The binder covered a patch of strands and adjoining loops on the large ribosomal subunit protein uL24 from the PVC group, a surface where nonpolar side chains lay among acidic and basic ones. The binder was an antibody Fv. Nothing described here was made or assayed, and all structures and binding effects were computed.

Target sequence: MKMHVKRGDTVLVLSGADAGKTGKVLQVFPSQARAIVEGIRQVTRHLRKSQDYPKGAIIKKEAPLHVSKLKRQASAAKSVPPRPEKKAK

Starting Fv: VH: QVHLQQSGAELLRPGTSVKMSCKASGYTFADYDMGWTKQRPGHGLEWIGDIDLADGQINYNEKFKGKATLTADKSSSTAYMQFSSLTSEDSAIYYCARGKTPTPSYHAMDYWGQGTSVTVSS VL: DIILTQDELSNPVTSGESVSISCRSSKSVEDIFGLLALNWFLQRPGQSPQLLIYLASFRDSGVSDRFSGSGSGTDFTLEISRVKAEDVGVYYCQQSRSFPLTFGGGTKLEIK

Structure prediction before any mutation:
């Protein structure tokens, strides 16, 4: 499956509770057309005792969201000239 | 500009308690986790715990459970850590640090306070 | 607990050279999404730790592209190209896959 976003891209969230926010793509799942975006769709998980959390835990993690809700901002510039997306400040 | 200002150095006797502070500025305090880390010379860095400032959830390193108490005051944008029953092994520099993202999922801490030196002497 | 092991650098590094710092984990730090929960920090003399790399390979904002992280499973490397005097300090890896969160013992970088 072809994806318009890849790991490392900065994306704009187009809809949902996080609409208007931007974040870095941390992981993509092409077969599901989903991605994990830093700081987006964070959900609280109540973990029972496990190998990784011997006393249980309450943690927050980014949940995957469908890439149709994402616009790649590889140019990152709204009204400014294009610049390398690897990050310039 | 994100800034974490920690309280001053403490010289304390064994068996007492200390409560140190970490005042945040330059960002929305309640949106980010606050973590605490211990550093002794020759012992590297140890995670003590963190507090989610949005919902008050706390994760402690089991080693410090019952020893450390994490609290916060949202109205003053200040996080606190209290240590009880001090011993010489508690002599260290203690850092507060902010999570990299709002409610971070991977405990990466991007802004650190300057540290609070605690010395426990007999 | 996940134990992180960092090797010592045997000699001070010449300014302008590249250096590799290793971190080995006693268990995999890969989560269910394939993310590698390993972070790198630099502590310069007399200063607080500074985040360099998170999730094994992502540079924190404002960190020079001379720093790059890589690895998989249990073996991780921080590469520093064109080493400068400002890179002097102790480099720590830290895992956030399992509680308690743990740090490596640190790798001291010195320039001759």
């Amino acid at each position: 499956m072809k994806m318009h976003v890849k790991r490392g891209d900065t994306v704009l969230v187009l809809s949902g509770a996080d609409a208007g926010k931007t974040g870095k793509v941390l992981q993509v799942f092409p077969s599901q057309a989903r991605a994990i975006v830093e700081g987006i769709r964070q959900v609280t998980r109540h973990l029972r005792k496990s190998q990784d959390y011997p006393k249980g835990a309450i943690i927050k993690k980014e949940a995957p969201l469908h890439v149709s809700k994402l616009k790649r901002q590889a140019s990152a510039a709204k009204s400014v000239p294009p610049r390398p997306e690897k990050k310039a400040k | 500009q994100v800034h974490l200002q920690q309280s001053g150095a403490e010289l304390l006797r064994p068996g007492t308690s200390v409560k140190m502070s970490c005042k945040a500025s330059g960002y929305t305090f309640a949106d980010y986790d606050m973590g605490w880390t211990k550093q002794r010379p020759g012992h590297g860095l140890e995670w003590i715990g963190d507090i989610d400032l949005a919902d008050g959830q706390i994760n402690y390193n089991e080693k410090f459970k019952g020893k450390a108490t994490l609290t916060a005051d949202k109205s003053s944008s200040t996080a606190y850590m209290q240590f009880s029953s001090l011993t010489s092994e508690d002599s260290a520099i203690y850092y507060c640090a902010r999570g990299k993202t709002p409610t971070p999922s991977y405990h990466a801490m991007d802004y650190w306070g300057q540290g609070t030196s605690v010395t426990v002497s007999s | 607990d996940i134990i992180l092991t960092q090797d010592e650098l045997s000699n001070p590094v010449t300014s302008g050279e590249s250096v590799s710092i290793s971190c080995r984990s006693s268990k995999s730090v890969e989560d269910i999404f394939g993310l590698l929960a390993l972070n790198w920090f630099l502590q310069r003399p007399g200063q607080s730790p500074q985040l360099l790399i998170y999730l094994a390979s992502f540079r924190d904002s404002g960190v020079s592209d001379r720093f790059s992280g890589s690895g998989s499973g249990t073996d991780f490397t921080l590469e520093i190209s064109r080493v400068k005097a400002e890179d002097v300090g102790v480099y720590y890896c830290q895992q956030s896959r399992s509680f308690p969160l743990t740090f490596g013992g640190g790798t001291k970088l010195e320039i001759k």

Binder residues carry H: or L: for the heavy or light chain and are numbered sequentially along each chain; residues without a prefix belong to the target. Each variant was built on, and compared with, the incumbent, the best design up to that point.

The first variant was L:F33L. In CDR-L1, L:Phe33 lay against Phe29, Ile36 and Pro64, and its backbone hydrogen-bonded to Gln27. Binding-wise, the variant was predicted to be impaired. Leucine kept Phe29 and Ile36 but lost Pro64 and the hydrogen bond, and in the shifted pose H:Asp55 no longer paired with Lys60. The smaller side chain probably could not span this nonpolar patch as the ring had.

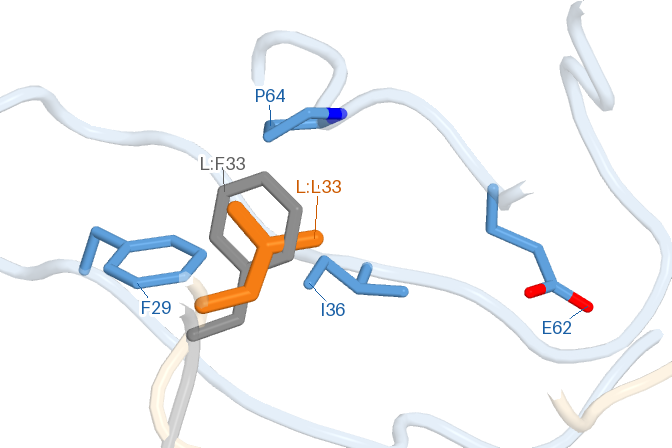
L:F33L near Phe29, Ile36, Glu62 and Pro64, with the old side chain in gray, the new one in orange and target residues in blue. The close-ups each come from a single predicted structure, whose polar contacts are dashed; only those that persist from model to model count as bonds in the text.

L:F33M/L:Y54W replaced the same phenylalanine along with a framework tyrosine that rested against Glu38 and hydrogen-bonded to it. In this variant, the modelled interaction with the target was greatly weakened. No reliable placement emerged, so new contacts could not be read. Methionine lacked the flat ring and tryptophan the hydroxyl, and either loss might have mattered.

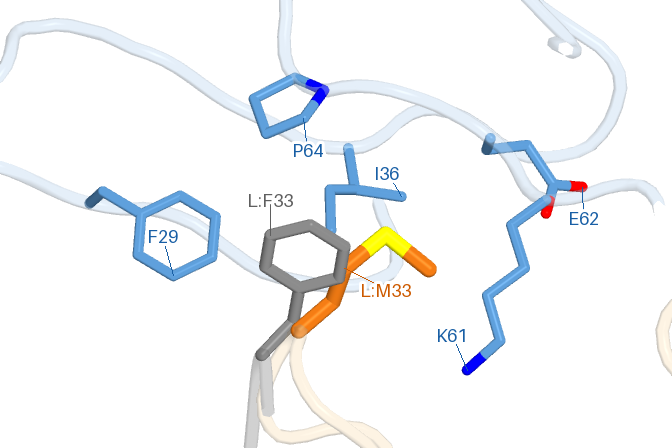
L:F33M, laid onto the incumbent's pose, with Phe29, Ile36, Lys61, Glu62 and Pro64.

H:Q57H changed a CDR-H2 glutamine that leaned on Ile58. The replacement seemed to enhance predicted affinity, and the variant became the incumbent. Histidine also leaned on Ile58, while the pose shifted and the salt bridge from H:Asp55 to Lys60 dropped out. A flat, less flexible ring may have suited the isoleucine better, but the contacts alone did not explain the gain.

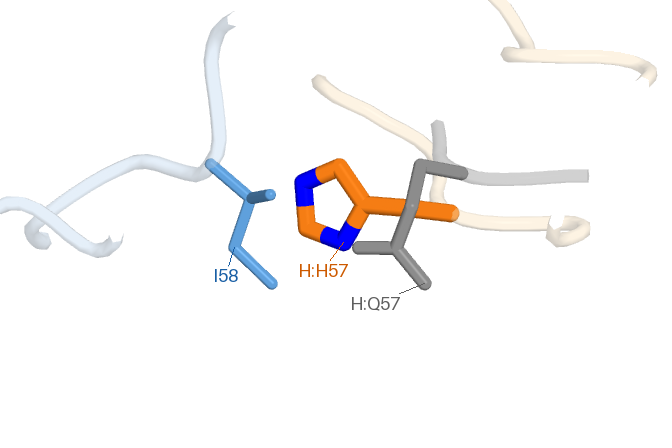
H:Q57H beside Ile58.

H:K100R altered a CDR-H3 lysine that only grazed Glu38. Given this replacement, the variant was expected to fall short of the incumbent in binding the target. Arginine did form a salt bridge with Glu38, but the pose moved and H:Tyr106 lost its hold on Leu26 and Glu62. The new charge pair apparently did not repay the contacts lost elsewhere in the loop.

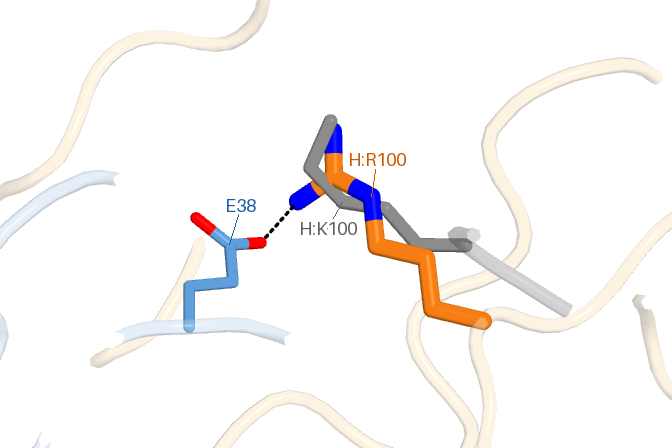
H:K100R beside Glu38.

L:F33S/L:S98Q combined a replacement of the ring on Phe29, Ile36 and Pro64 with one in CDR-L3, where L:Ser98 nestled against the target's Asp52 and hydrogen-bonded to it. The predicted effect on target engagement was a large reduction. The complex could not be modelled with confidence. Serine would have left the nonpolar patch uncovered, in keeping with the leucine result, though the bulkier glutamine might also have crowded Asp52.

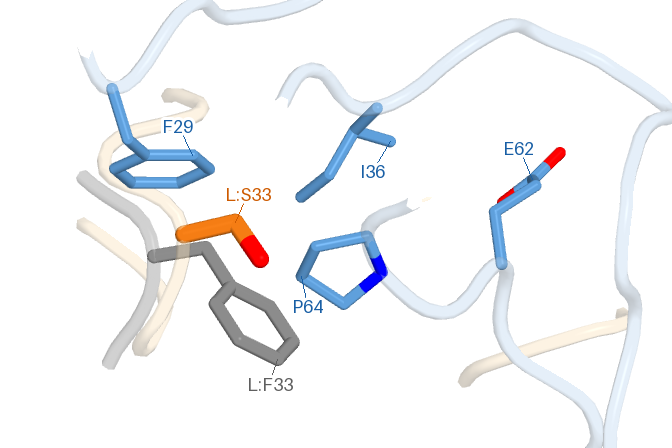
L:F33S, laid onto the incumbent's pose, with Phe29, Ile36, Glu62 and Pro64.

L:R59V removed a CDR-L2 arginine that made only glancing contact with Lys24. In terms of binding the target, it presumably left the binder on par with the incumbent, and it was not kept. Valine stayed just as peripheral. As the pose shifted, H:Lys100 paired with Glu38 and H:Ser105 left Lys61. This position appeared to contribute little with either side chain.

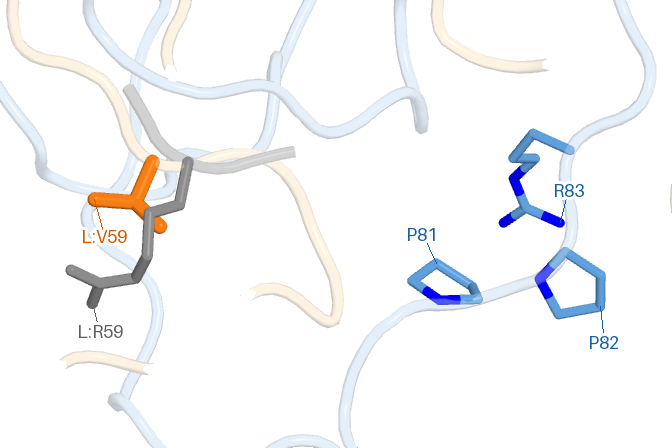
L:R59V with Pro81, Pro82 and Arg83.

H:P104N replaced a CDR-H3 proline that sat against Lys60. Binding-wise, the variant was computed to be essentially unchanged, and the incumbent stayed. Asparagine found no stable partner. The pose adjusted, with L:Lys27 gaining a salt bridge to Asp52 and H:Ser105 losing Lys61, so small gains and losses may have cancelled.

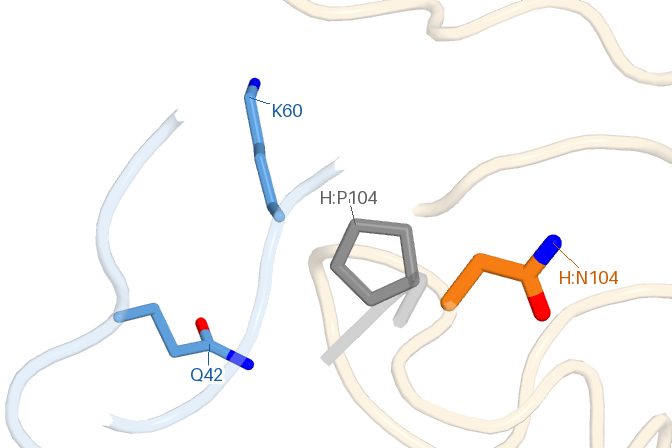
H:P104N with Gln42 and Lys60.

H:T101V/L:A37E changed a CDR-H3 threonine that by then only brushed Glu38 and a CDR-L1 alanine with no lasting target contact. In this variant, the predicted interaction was strengthened, and both replacements were carried forward. Valine settled against Glu38, the new glutamate formed a salt bridge with Lys61, and L:Lys27 paired with Asp52. Closer packing and an added complementary charge were both plausible causes, and their shares could not be separated.

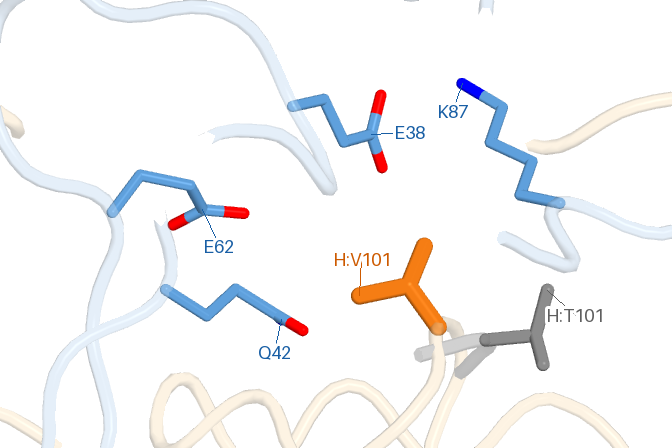
H:T101V with Glu38, Gln42, Glu62 and Lys87.

H:H57Q/L:F58V restored the original glutamine in place of the histidine on Ile58 and replaced a CDR-L2 phenylalanine that spanned Arg7, Lys24 and Leu26. The pair seemed to diminish predicted affinity sharply. Glutamine still touched Ile58, but valine reached only Lys24. Although L:Leu35 picked up Gln27 and Ile36, the heavy chain lost contacts with Lys55, Lys61 and the Ile58 backbone. A broad ring probably suited the leucine and the long basic side chains better than valine did, but undoing the earlier histidine gain may also have cost.

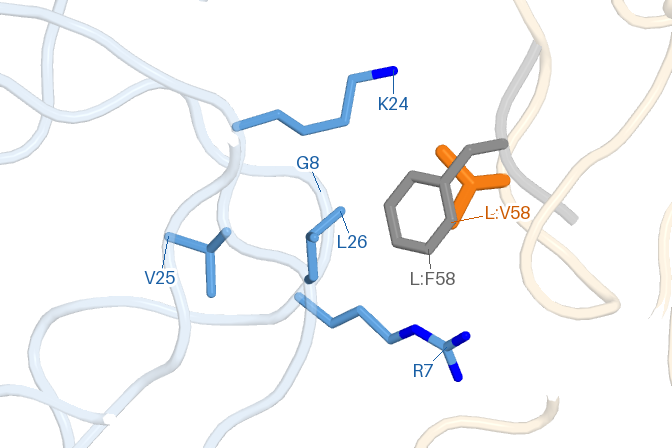
L:F58V with Arg7, Gly8, Lys24, Val25 and Leu26.

H:V101I/L:Y54K altered two residues that lay against Glu38, the tyrosine also supplying a hydrogen bond. Given these replacements, the variant was expected to fall far short of the incumbent. Lysine formed a salt bridge with Glu38, but isoleucine left that residue and only skimmed Ile58, Ile59 and Lys60. The hydrogen bonds from H:Asn59 and H:Ser105 to the target backbone disappeared. The larger isoleucine or the missing ring may have unseated the heavy-chain loops.

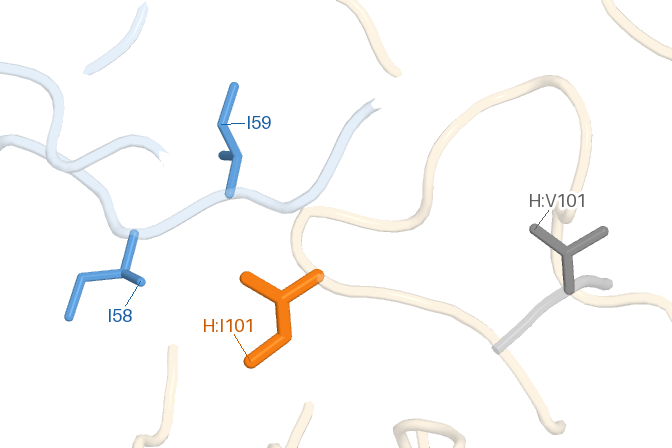
H:V101I with Ile58 and Ile59, the incumbent laid onto the variant's pose.

H:N59H/H:P104N changed a CDR-H2 asparagine that hydrogen-bonded to the Ile58 backbone, together with the proline, now only loosely near Gln42 and Lys60. The predicted effect on target engagement was an improvement, and the variant became the incumbent. Histidine preserved the backbone bond and added packing against Ala57 and Ile58. In the shifted pose, H:Asn104 lay against Gln42 and hydrogen-bonded to it and to Glu62, while H:Ser105 moved from Lys61 to Lys60. H:P104N alone had been neutral, which hinted at a role for the histidine, but that was on an earlier background where the asparagine made none of these bonds.

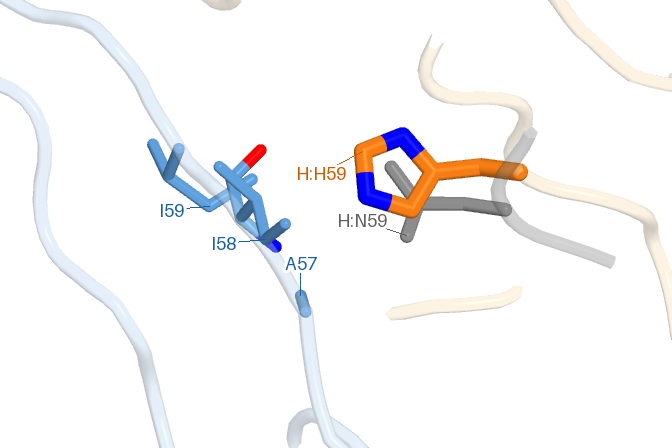
H:N59H with Ala57, Ile58 and Ile59.

L:E37Q/L:L55E replaced the glutamate paired with Lys61 and a CDR-L2 leucine resting on Leu26. In terms of binding the target, this presumably made the binder far inferior to the incumbent. No trustworthy pose was obtained. Glutamine could not supply the charge for a salt bridge, and a carboxylate would be a poor neighbour for Leu26, so either could have been responsible.

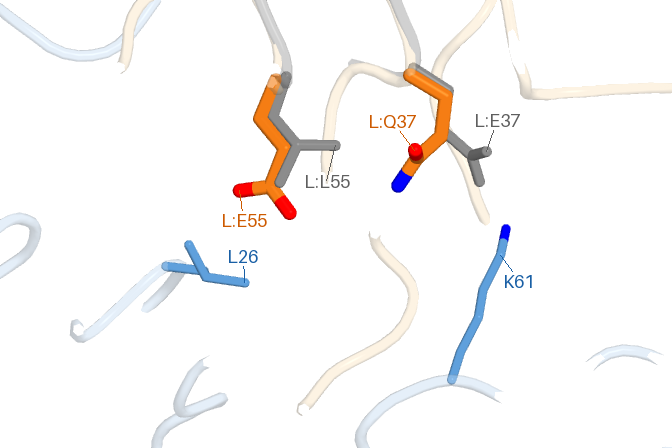
L:E37Q/L:L55E, laid onto the incumbent's pose, with Leu26 and Lys61.

L:Y54R/L:F58L exchanged the tyrosine on Glu38 and the phenylalanine across Arg7, Lys24 and Leu26. Binding-wise, the variant was predicted to be severely impaired. Arginine paired with Glu38 but also brought its positive charge close to Lys24, and leucine retained only Arg7. L:Leu35 and L:Leu55 gained contacts, whereas H:Thr103 and H:Asn104 let go of Gln42. Repulsion and reduced aromatic coverage were both likely contributors.

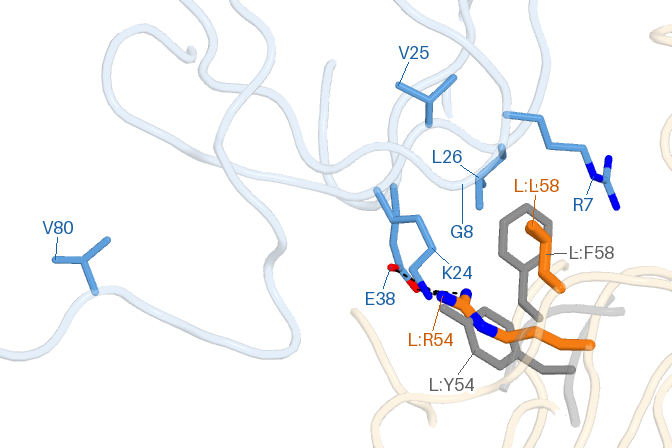
L:Y54R/L:F58L with Arg7, Gly8, Lys24, Val25, Leu26, Glu38 and Val80.

H:N104D/L:S98D replaced the asparagine bonded to Gln42 and Glu62 and the serine that touched Asp52 and bonded to its backbone. In this variant, the computed interaction was much weakened. The binder could not be placed with any certainty. Each aspartate would have faced an acidic target residue, Glu62 or Asp52, making charge repulsion a reasonable but unconfirmed explanation.

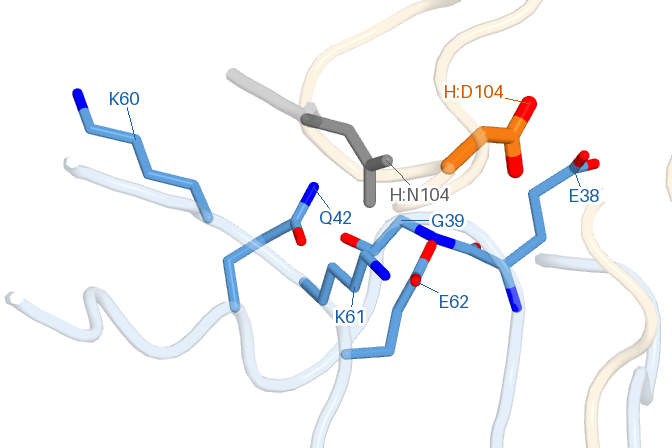
H:N104D, laid onto the incumbent's pose, with Glu38, Gly39, Gln42, Lys60, Lys61 and Glu62.

H:D52N/H:N104S changed a CDR-H2 aspartate salt-bridged to Lys60 and, again, the asparagine on Gln42 and Glu62. The pair seemed to leave predicted affinity intact, and the incumbent was retained. H:Asn52 had no steady partner, and H:Ser104 made only faint contacts. H:Asp55 and H:Ser105 also lost interactions with Lys60, while H:Thr103 traded its bond to Gln42 for packing against that lysine. The contacts did not explain why so much could be lost at so little cost, but these polar interactions appeared dispensable.

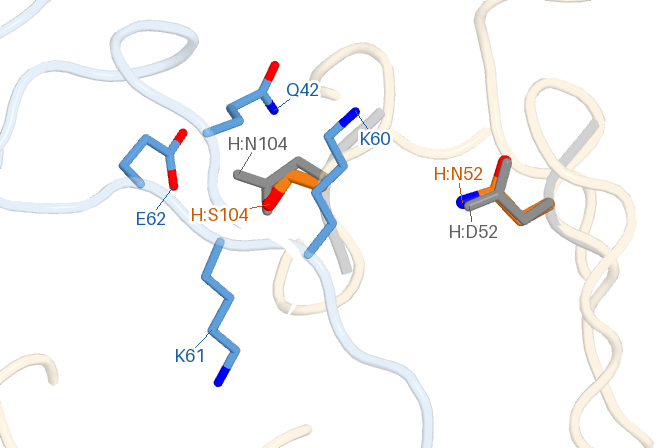
H:D52N/H:N104S with Gln42, Lys60, Lys61 and Glu62.

The best design overall carried H:Q57H/H:N59H/H:T101V/H:P104N/L:A37E. It was predicted to bind far better than the starting Fv, with a confidently modelled interface.

Final Fv: VH: QVHLQQSGAELLRPGTSVKMSCKASGYTFADYDMGWTKQRPGHGLEWIGDIDLADGHIHYNEKFKGKATLTADKSSSTAYMQFSSLTSEDSAIYYCARGKVPTNSYHAMDYWGQGTSVTVSS VL: DIILTQDELSNPVTSGESVSISCRSSKSVEDIFGLLELNWFLQRPGQSPQLLIYLASFRDSGVSDRFSGSGSGTDFTLEISRVKAEDVGVYYCQQSRSFPLTFGGGTKLEIK

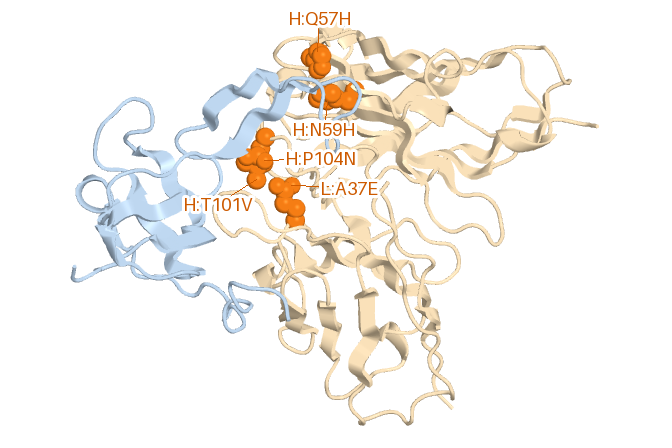
The whole final complex, with the target in pale blue, the binder in pale orange and the side chains that differ from the start as orange spheres.

Taken together, the predictions favored a light chain that kept its aromatic side chains: L:Phe33 over Phe29, Ile36 and Pro64, L:Phe58 over Arg7, Lys24 and Leu26, and L:Tyr54 against Glu38. Only the first was isolated by a single replacement. They also favored nonpolar L:Leu55 on Leu26, acidic L:Glu37 facing Lys61 and small, neutral L:Ser98 beside Asp52, all on evidence from paired replacements. On the heavy chain, they favored H:His57 and H:His59 along Ile58 and a compact H:Val101 against Glu38. H:Asn104 fitted Gln42 and Glu62, though other neutral residues were tolerated there, and the salt bridges to Lys60 seemed optional. The changes to avoid were shrinking the aromatic residues, placing acids beside Leu26, Asp52 or Glu62, and introducing lysine or arginine to reach Glu38, which each time produced the salt bridge in a variant predicted to bind worse.